The target was a putative capsular polysaccharide biosynthesis protein from Streptococcus pneumoniae.

Target sequence: MFIQKIKKIIRVFLRKSLVKDYRQRIQNKEFTLITSNCVGGLISHDLGLQFRSPTINMYIEAADFIQFCSHLERYLKEDLSFIEVNQDGHFVALCGDIKIYIVHYNSFEEFAKKWSERAKRVDFDQLYLMMSERDGCRYEDIVKFDTLPYKNKVIFTSKEMPEIQSAFYIPGIETKNNQKHKVKSVTTYLNSFTGKRYIDLFDFVEFLNTGRKQLSKYEK

Starting binder sequence: SEAKELVDELIEQIENGEITDDDQIEDAARRLLYVLKKEDGDDDDDDDFFFEFEFFGGDGDDDGFDDIYDYLTPEVLKKMLKQLREEMDAQ

A model of the two together, with the target as the first chain:
Amino acid sequence: MFIQKIKKIIRVFLRKSLVKDYRQRIQNKEFTLITSNCVGGLISHDLGLQFRSPTINMYIEAADFIQFCSHLERYLKEDLSFIEVNQDGHFVALCGDIKIYIVHYNSFEEFAKKWSERAKRVDFDQLYLMMSERDGCRYEDIVKFDTLPYKNKVIFTSKEMPEIQSAFYIPGIETKNNQKHKVKSVTTYLNSFTGKRYIDLFDFVEFLNTGRKQLSKYEK
Amino acid sequence: SEAKELVDELIEQIENGEITDDDQIEDAARRLLYVLKKEDGDDDDDDDFFFEFEFFGGDGDDDGFDDIYDYLTPEVLKKMLKQLREEMDAQ
Repeated sequence: MFIQKIKKIIRVFLRKSLVKDYRQRIQNKEFTLITSNCVGGLISHDLGLQFRSPTINMYIEAADFIQFCSHLERYLKEDLSFIEVNQDGHFVALCGDIKIYIVHYNSFEEFAKKWSERAKRVDFDQLYLMMSERDGCRYEDIVKFDTLPYKNKVIFTSKEMPEIQSAFYIPGIETKNNQKHKVKSVTTYLNSFTGKRYIDLFDFVEFLNTGRKQLSKYEK
Repeated sequence: SEAKELVDELIEQIENGEITDDDQIEDAARRLLYVLKKEDGDDDDDDDFFFEFEFFGGDGDDDGFDDIYDYLTPEVLKKMLKQLREEMDAQ
């Protein structure tokens, strides 16, 4: 346990040079990044930028996230209501008919307050969407995400999907456990040696600057 | 063990002023990670974002993030190494 904590502290530090590069390269500092999981908070934190989106330190199941993005302006006006604490210890909230799984907050009330404040910062002319092939995601959900009327969107996939324009393949996120197919979060560390996460394989700075989806220029 | 030897070496280097800037700390940190992986095996199931949350906080509204990337100073690293060495000796 203590060794694992030390490894995590060191890996956070090892991101320092990556973060310096990202902060030097980012040009669009006014983006609204809507994400299905914690990756949006990580990206904004690495860039040293204020959160301009309510999707911070939470996750939304795939079908619900697509529904959320399909009627984004409506859902951003909804009041949140508390449902329960689930078996993982996460607070669960409703936003209309959408479930939100709250992570890293001390209470539902704290999350709901921040959600409301951050929802007011959304700029519909600066929308960037990130989804992952996780949390109940099926191929039909990927197709639905791809058809959403947003020009700047990406879904991180465990397999190449050349027929899906918004898909970006992240090698290594599919687990080898053959009992259940599982896709790692892109916030997961790529290995034990570097401080790189799977998200670093995707050039999210270029995506936020220009909308282009491309592989990072760093070695994997 | 190789891990105990490295830990002792790094503590001595910090005390002698041989590890002071970010490049030197990074080199020490990479060496430490490498040795800890060999001693403790490869643990790749770390998809846990919770540790970074402890440094971020739940609020980035005012650029009030502590810059966690400056957290690992030579003094912090030395404290971690000494505590790690005590844990190794307690086995």

All structures and changes in binding described here were predicted by computer, not measured in the laboratory.

The binder was first modified through F56Y, and its predicted affinity held steady. In the binder's third helix, F56 had rested against target H45, whereas the more polar tyrosine found no lasting partner. That contact appeared dispensable, and the starting design remained the template, the best design so far.

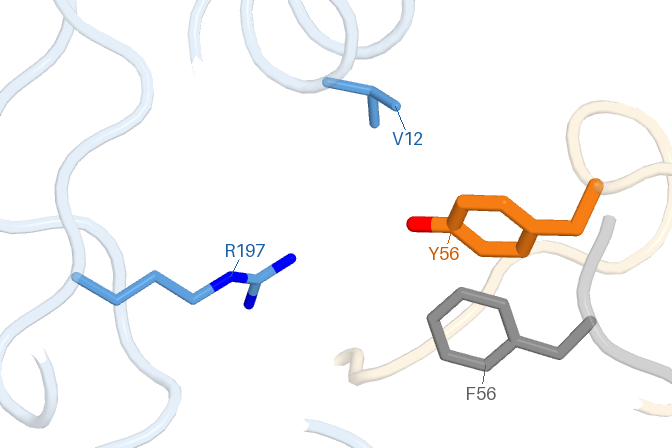
F56Y near target V12 and R197, with the old side chain gray, the new one orange and target residues blue. The close-ups each come from a single predicted structure, whose polar contacts are dashed; some don't hold up in repeat predictions, and the text doesn't count them.

With the loop replacement F65D, the binder was expected to bind just as before. F65 had also leaned on target H45, and the aspartate made no persistent contact. Trading an aromatic ring for a charge seemed to cost little here, and the template was unchanged.

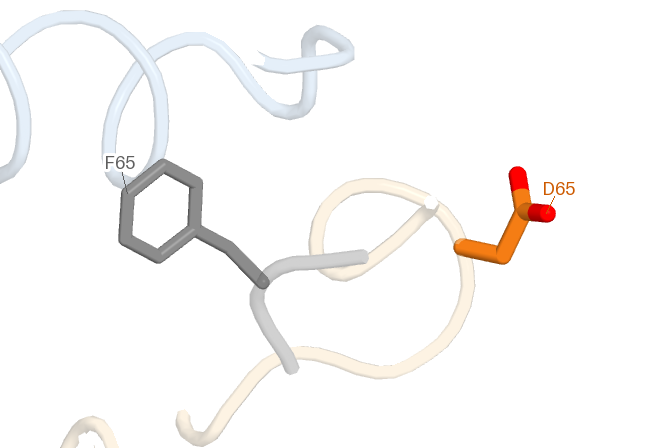
F65D, with no target residue close enough to be drawn.

Bearing D67E, the binder was predicted to bind less strongly. D67, in the same loop, had formed a salt bridge with target R23. Glutamate kept the charge and added only a methylene group, yet the variant could not be placed reliably on the target and was discarded. The shorter reach of aspartate may have mattered, but there were no dependable contacts to confirm this.

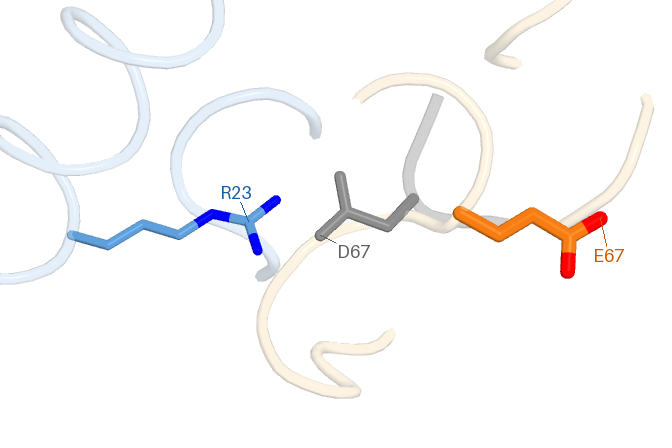
D67E beside target R23.

Through K37E, in the second helix, the binder's computed affinity rose. The lysine had lain against target S192 and F193. Glutamate preserved that packing, extended it to target K7, and formed salt bridges with target K7 and R11. Reversing the charge probably turned repulsion from this basic patch into attraction. The variant became the template.

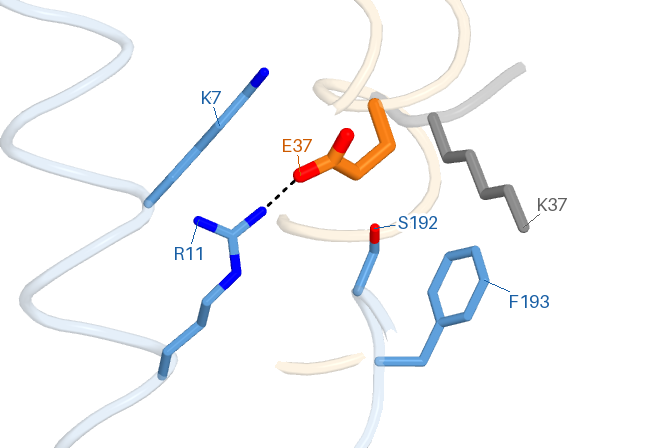
K37E among target K7, R11, S192 and F193.

With D44P, the binder was predicted to bind more avidly. In the loop leading to the third helix, D44 had had no stable partner, while proline nestled against target Y189 and S192. A small nonpolar side chain plausibly suited this surface better than a carboxylate, although contacts also shifted elsewhere. The replacement was carried forward.

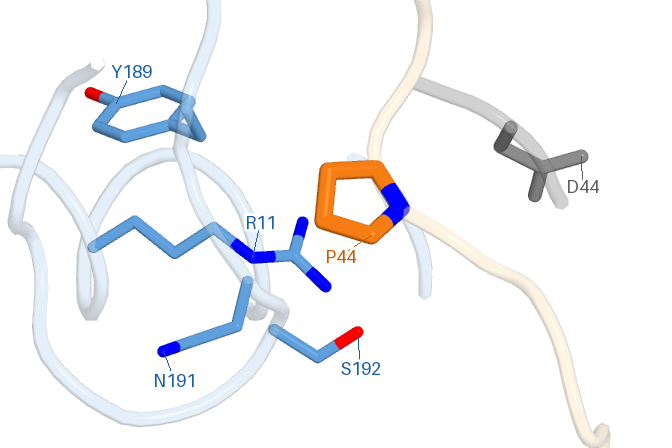
D44P near target R11, Y189, N191 and S192.

Bearing F50A, the binder bound with unchanged strength in the prediction. F50, in the third helix, had packed against target H104, which alanine only grazed. The ring apparently contributed little, but its removal brought no advantage, so the template kept it.

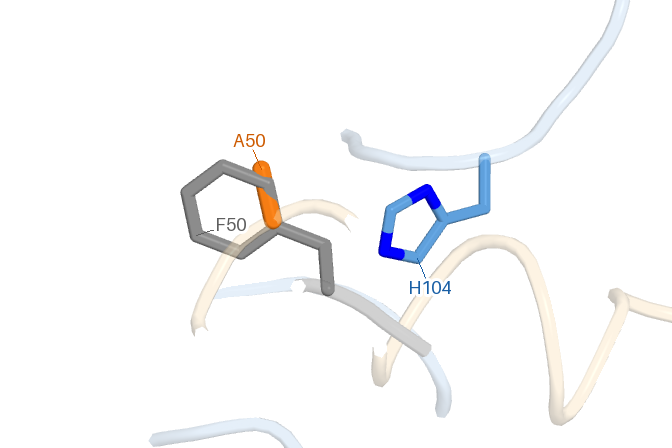
F50A beside target H104.

The next variant combined E52Q and L84Y, and its predicted affinity rose. E52, in the third helix, had held no consistent contact. The neutral glutamine lay against target V12 and H45 and hydrogen-bonded to target H45, D46 and R197. An amide can both donate and accept hydrogen bonds, and it would escape repulsion from D46. In the fourth helix, Y84 covered the same target residues as the leucine had: F2, I3 and I6. Neither replacement was tested alone, and both entered the template.

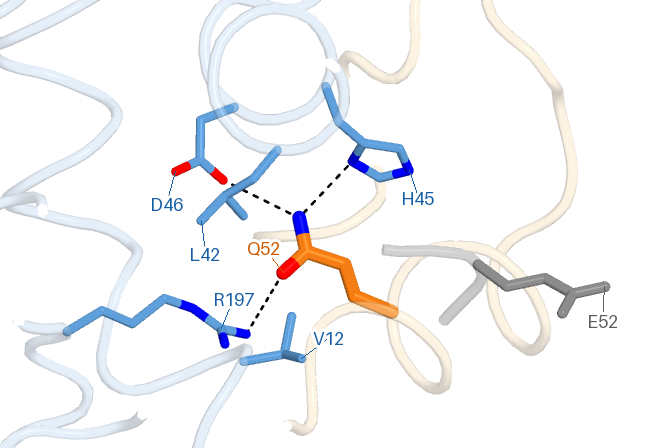
E52Q among target V12, L42, H45, D46 and R197.

With D22N, I25R and L72K together, the binder was expected to bind far less avidly. In the second helix, D22 had formed a salt bridge with target K16, while I25 had joined the loop residue L72 in packing against target F13. No trustworthy binding arrangement emerged. Removing an acid and placing positive charges against a hydrophobic spot on a basic helix could each have done harm. All were discarded.

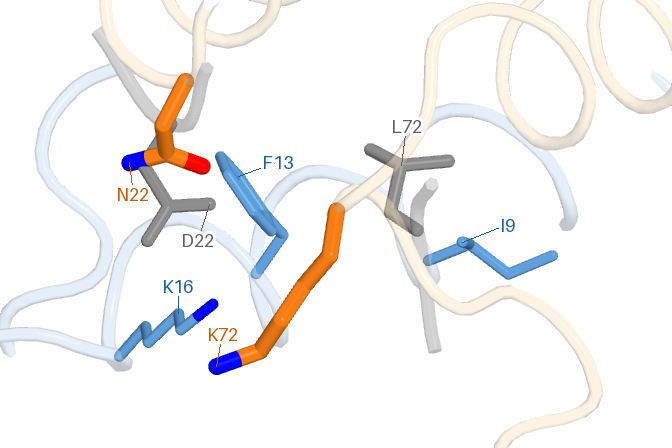
D22N and L72K, laid onto the template's pose, near target I9, F13 and K16.

Bearing F49G, F53Y and F65S, the binder retained about the same predicted strength. In the third helix, G49 gave up the ring's packing on target C38, G41 and L42. Y53 moved from target H45, F51 and N57 to H104 and Y105, and hydrogen-bonded to target E110. S65 lost the loop's hold on target H45, G48 and F51. Gains may have offset losses, or these rings may have mattered little. The template stood.

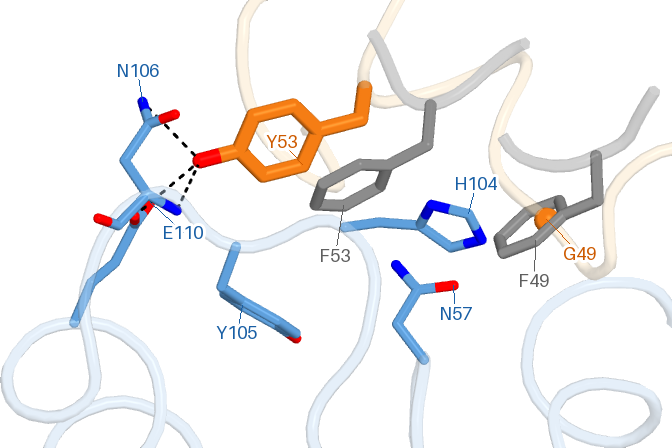
F53Y and F49G near target N57, H104, Y105, N106 and E110.

When the binder was modified through E37I, F51Y and L72D, its computed affinity fell. I37 still touched target F193 but could not form the salt bridges to target K7 and R11. Binder F51, in the third helix, had packed against target K5, K8 and I9, contacts that tyrosine did not sustain. D72 lost target F13. Both charged residues tried at position 72 thus appeared in poorer variants, though never alone. This set was dropped.

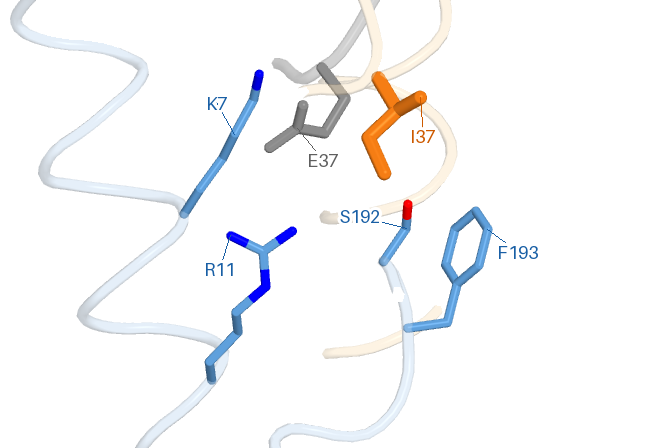
E37I near target K7, R11, S192 and F193.

With F49M, the binder was expected to bind much as before. The flexible methionine merely brushed target C38 and R197, in place of the ring's packing on C38, G41 and L42. Like the earlier glycine, it suggested that position 49 did not need an aromatic residue. The template retained F49.

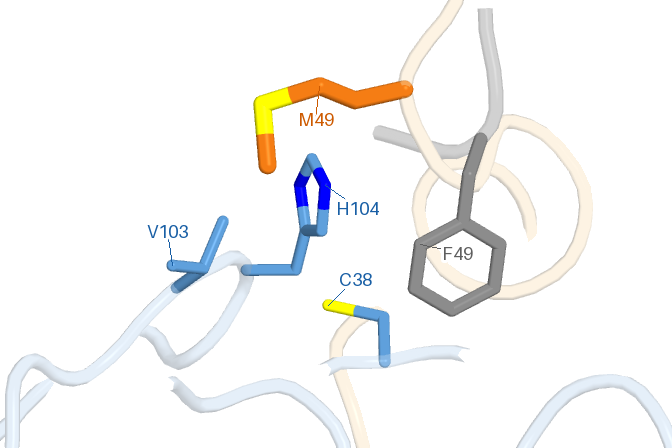
F49M near target C38, V103 and H104.

Bearing F50W and Y69R, the binder was predicted to bind far less strongly. F50 had touched target C38 and H104. The loop residue Y69 had lain along target V12, R15, K16 and V19 and hydrogen-bonded to target D46. The variant had no convincing placement and was set aside. Arginine may have been repelled by the basic residues, or tryptophan may have been too bulky; the pairing left this unresolved.

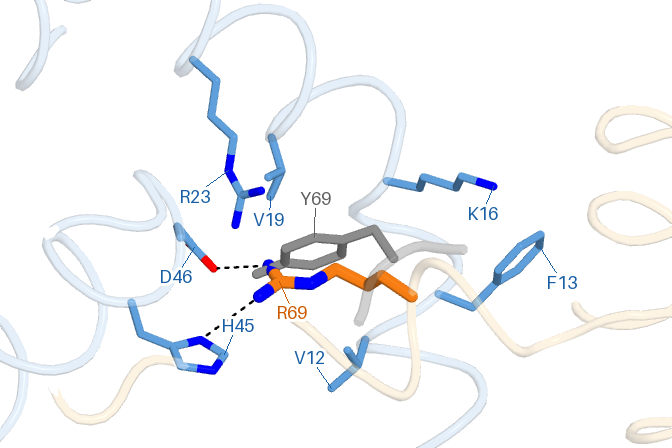
Y69R near target V12, F13, K16, V19, R23, H45 and D46.

Through E26R alone, the binder's modelled affinity fell sharply. E26, in the second helix, had packed against target L14, whereas arginine scarcely reached F13 and L14. Binder D22 also lost its packing on target K16. These small changes did not account for so large a drop, but charge reversal beside a helix rich in lysine and arginine was a plausible cause. The template kept E26.

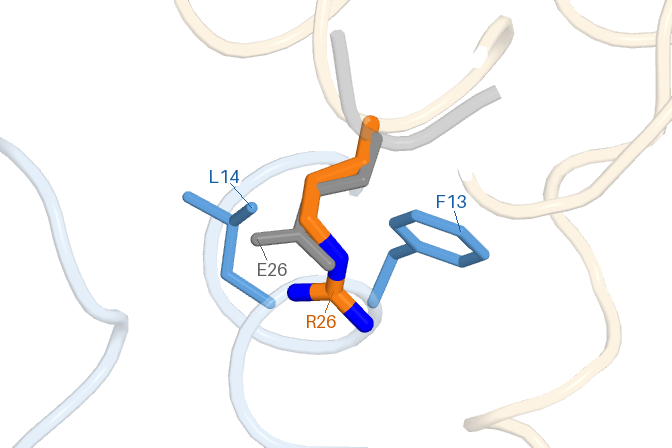
E26R beside target F13 and L14.

With F50A, now made in the newer template, the binder was again expected to bind about as well as before. Alanine stayed against target H104 but lost C38, and the salt bridge between binder D48 and target K8 lapsed. The large side chain again seemed unnecessary, though the template was left as it was.

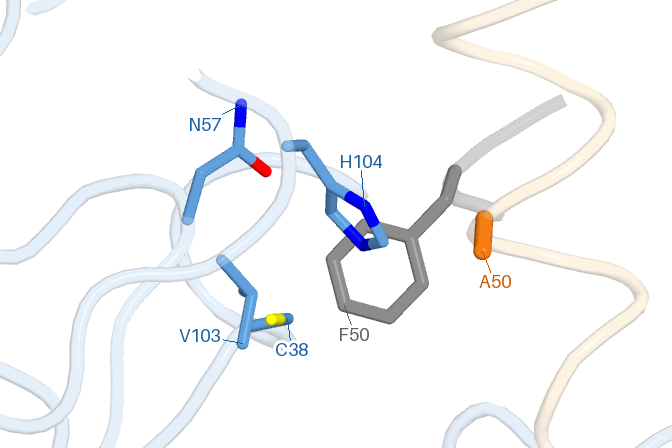
F50A near target C38, N57, V103 and H104.

Bearing P44V, the binder showed essentially unchanged predicted strength. Proline had by then settled against target N191, while valine packed on target R11, Y189 and S192. The earlier gain in this loop therefore probably reflected a compact, uncharged side chain more than the rigidity of proline. P44 was retained.

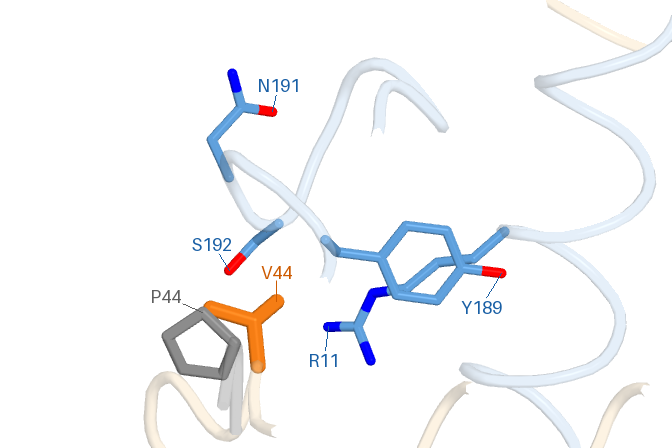
P44V among target R11, Y189, N191 and S192.

The binder was then modified through F53Q, G58F and G60T, and its predicted affinity rose. Q53 exchanged the ring's packing on target H45, F51 and N57 for a hydrogen bond to N57 and contact with H104. In the following loop, F58 reached target N57, H104 and Y105, where glycine had made no lasting contact. G60 had hydrogen-bonded to target F51 through the backbone; threonine instead packed on target H45 and F51 and bonded to the backbone of target L49. The new side chains may have covered the surface vacated by F53, but no single replacement could be credited. All were kept.

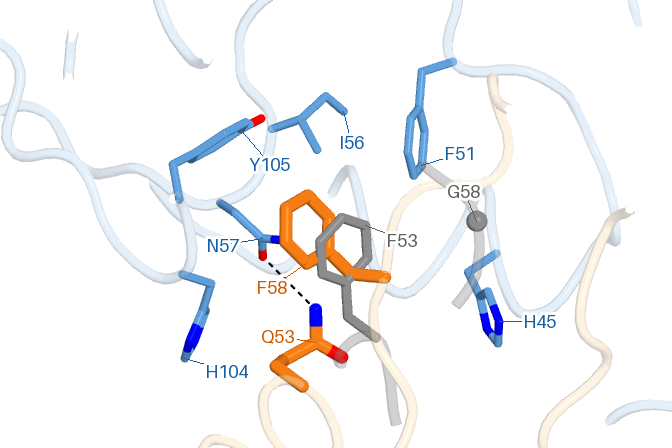
F53Q and G58F near target H45, F51, I56, N57, H104 and Y105.

This variant was the best overall, carrying K37E, D44P, E52Q, F53Q, G58F, G60T and L84Y. Its interface was modelled with confidence, and it was predicted to bind far better than the starting design.

Final binder sequence: SEAKELVDELIEQIENGEITDDDQIEDAARRLLYVLEKEDGDDPDDDDFFFQQEFFGFDTDDDGFDDIYDYLTPEVLKKMLKQYREEMDAQ

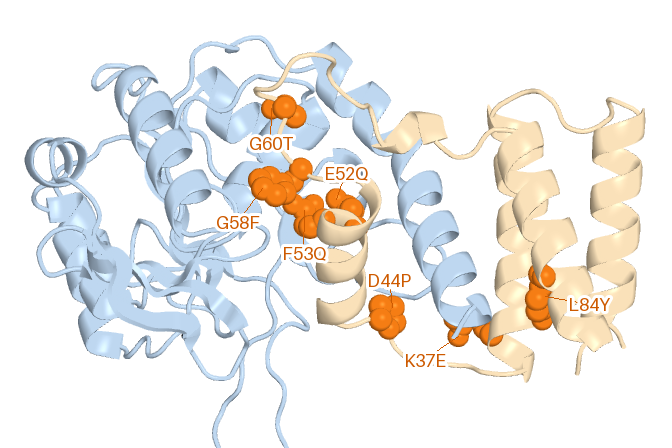
The final complex, with the target pale blue, the binder pale orange and side chains that differ from the start shown as orange spheres.

The predictions favored a binder that met both the greasy and the basic faces of the target's N-terminal helix. Binder I25, L32, L33, L36, F51, Y69, L72, M80 and Y84 supplied nonpolar or aromatic packing along target F2 to V19. Acids at binder positions 22, 37 and 67 paired with target K16, with K7 and R11, and with R23, respectively. Single replacements supported glutamate at 26 and 37, aspartate at 67, and proline or valine at 44. With support only from combined changes, the predictions also favored amides at 52 and 53, tyrosine at 84, an aromatic ring at 58 and threonine at 60. Positions 49, 56 and 65 tolerated the alternatives tried, and position 50 accepted alanine. The changes to avoid were arginine at 26, a return to lysine at 37 or aspartate at 44, lengthening D67 and, less certainly, placing charges at 25, 69 or 72.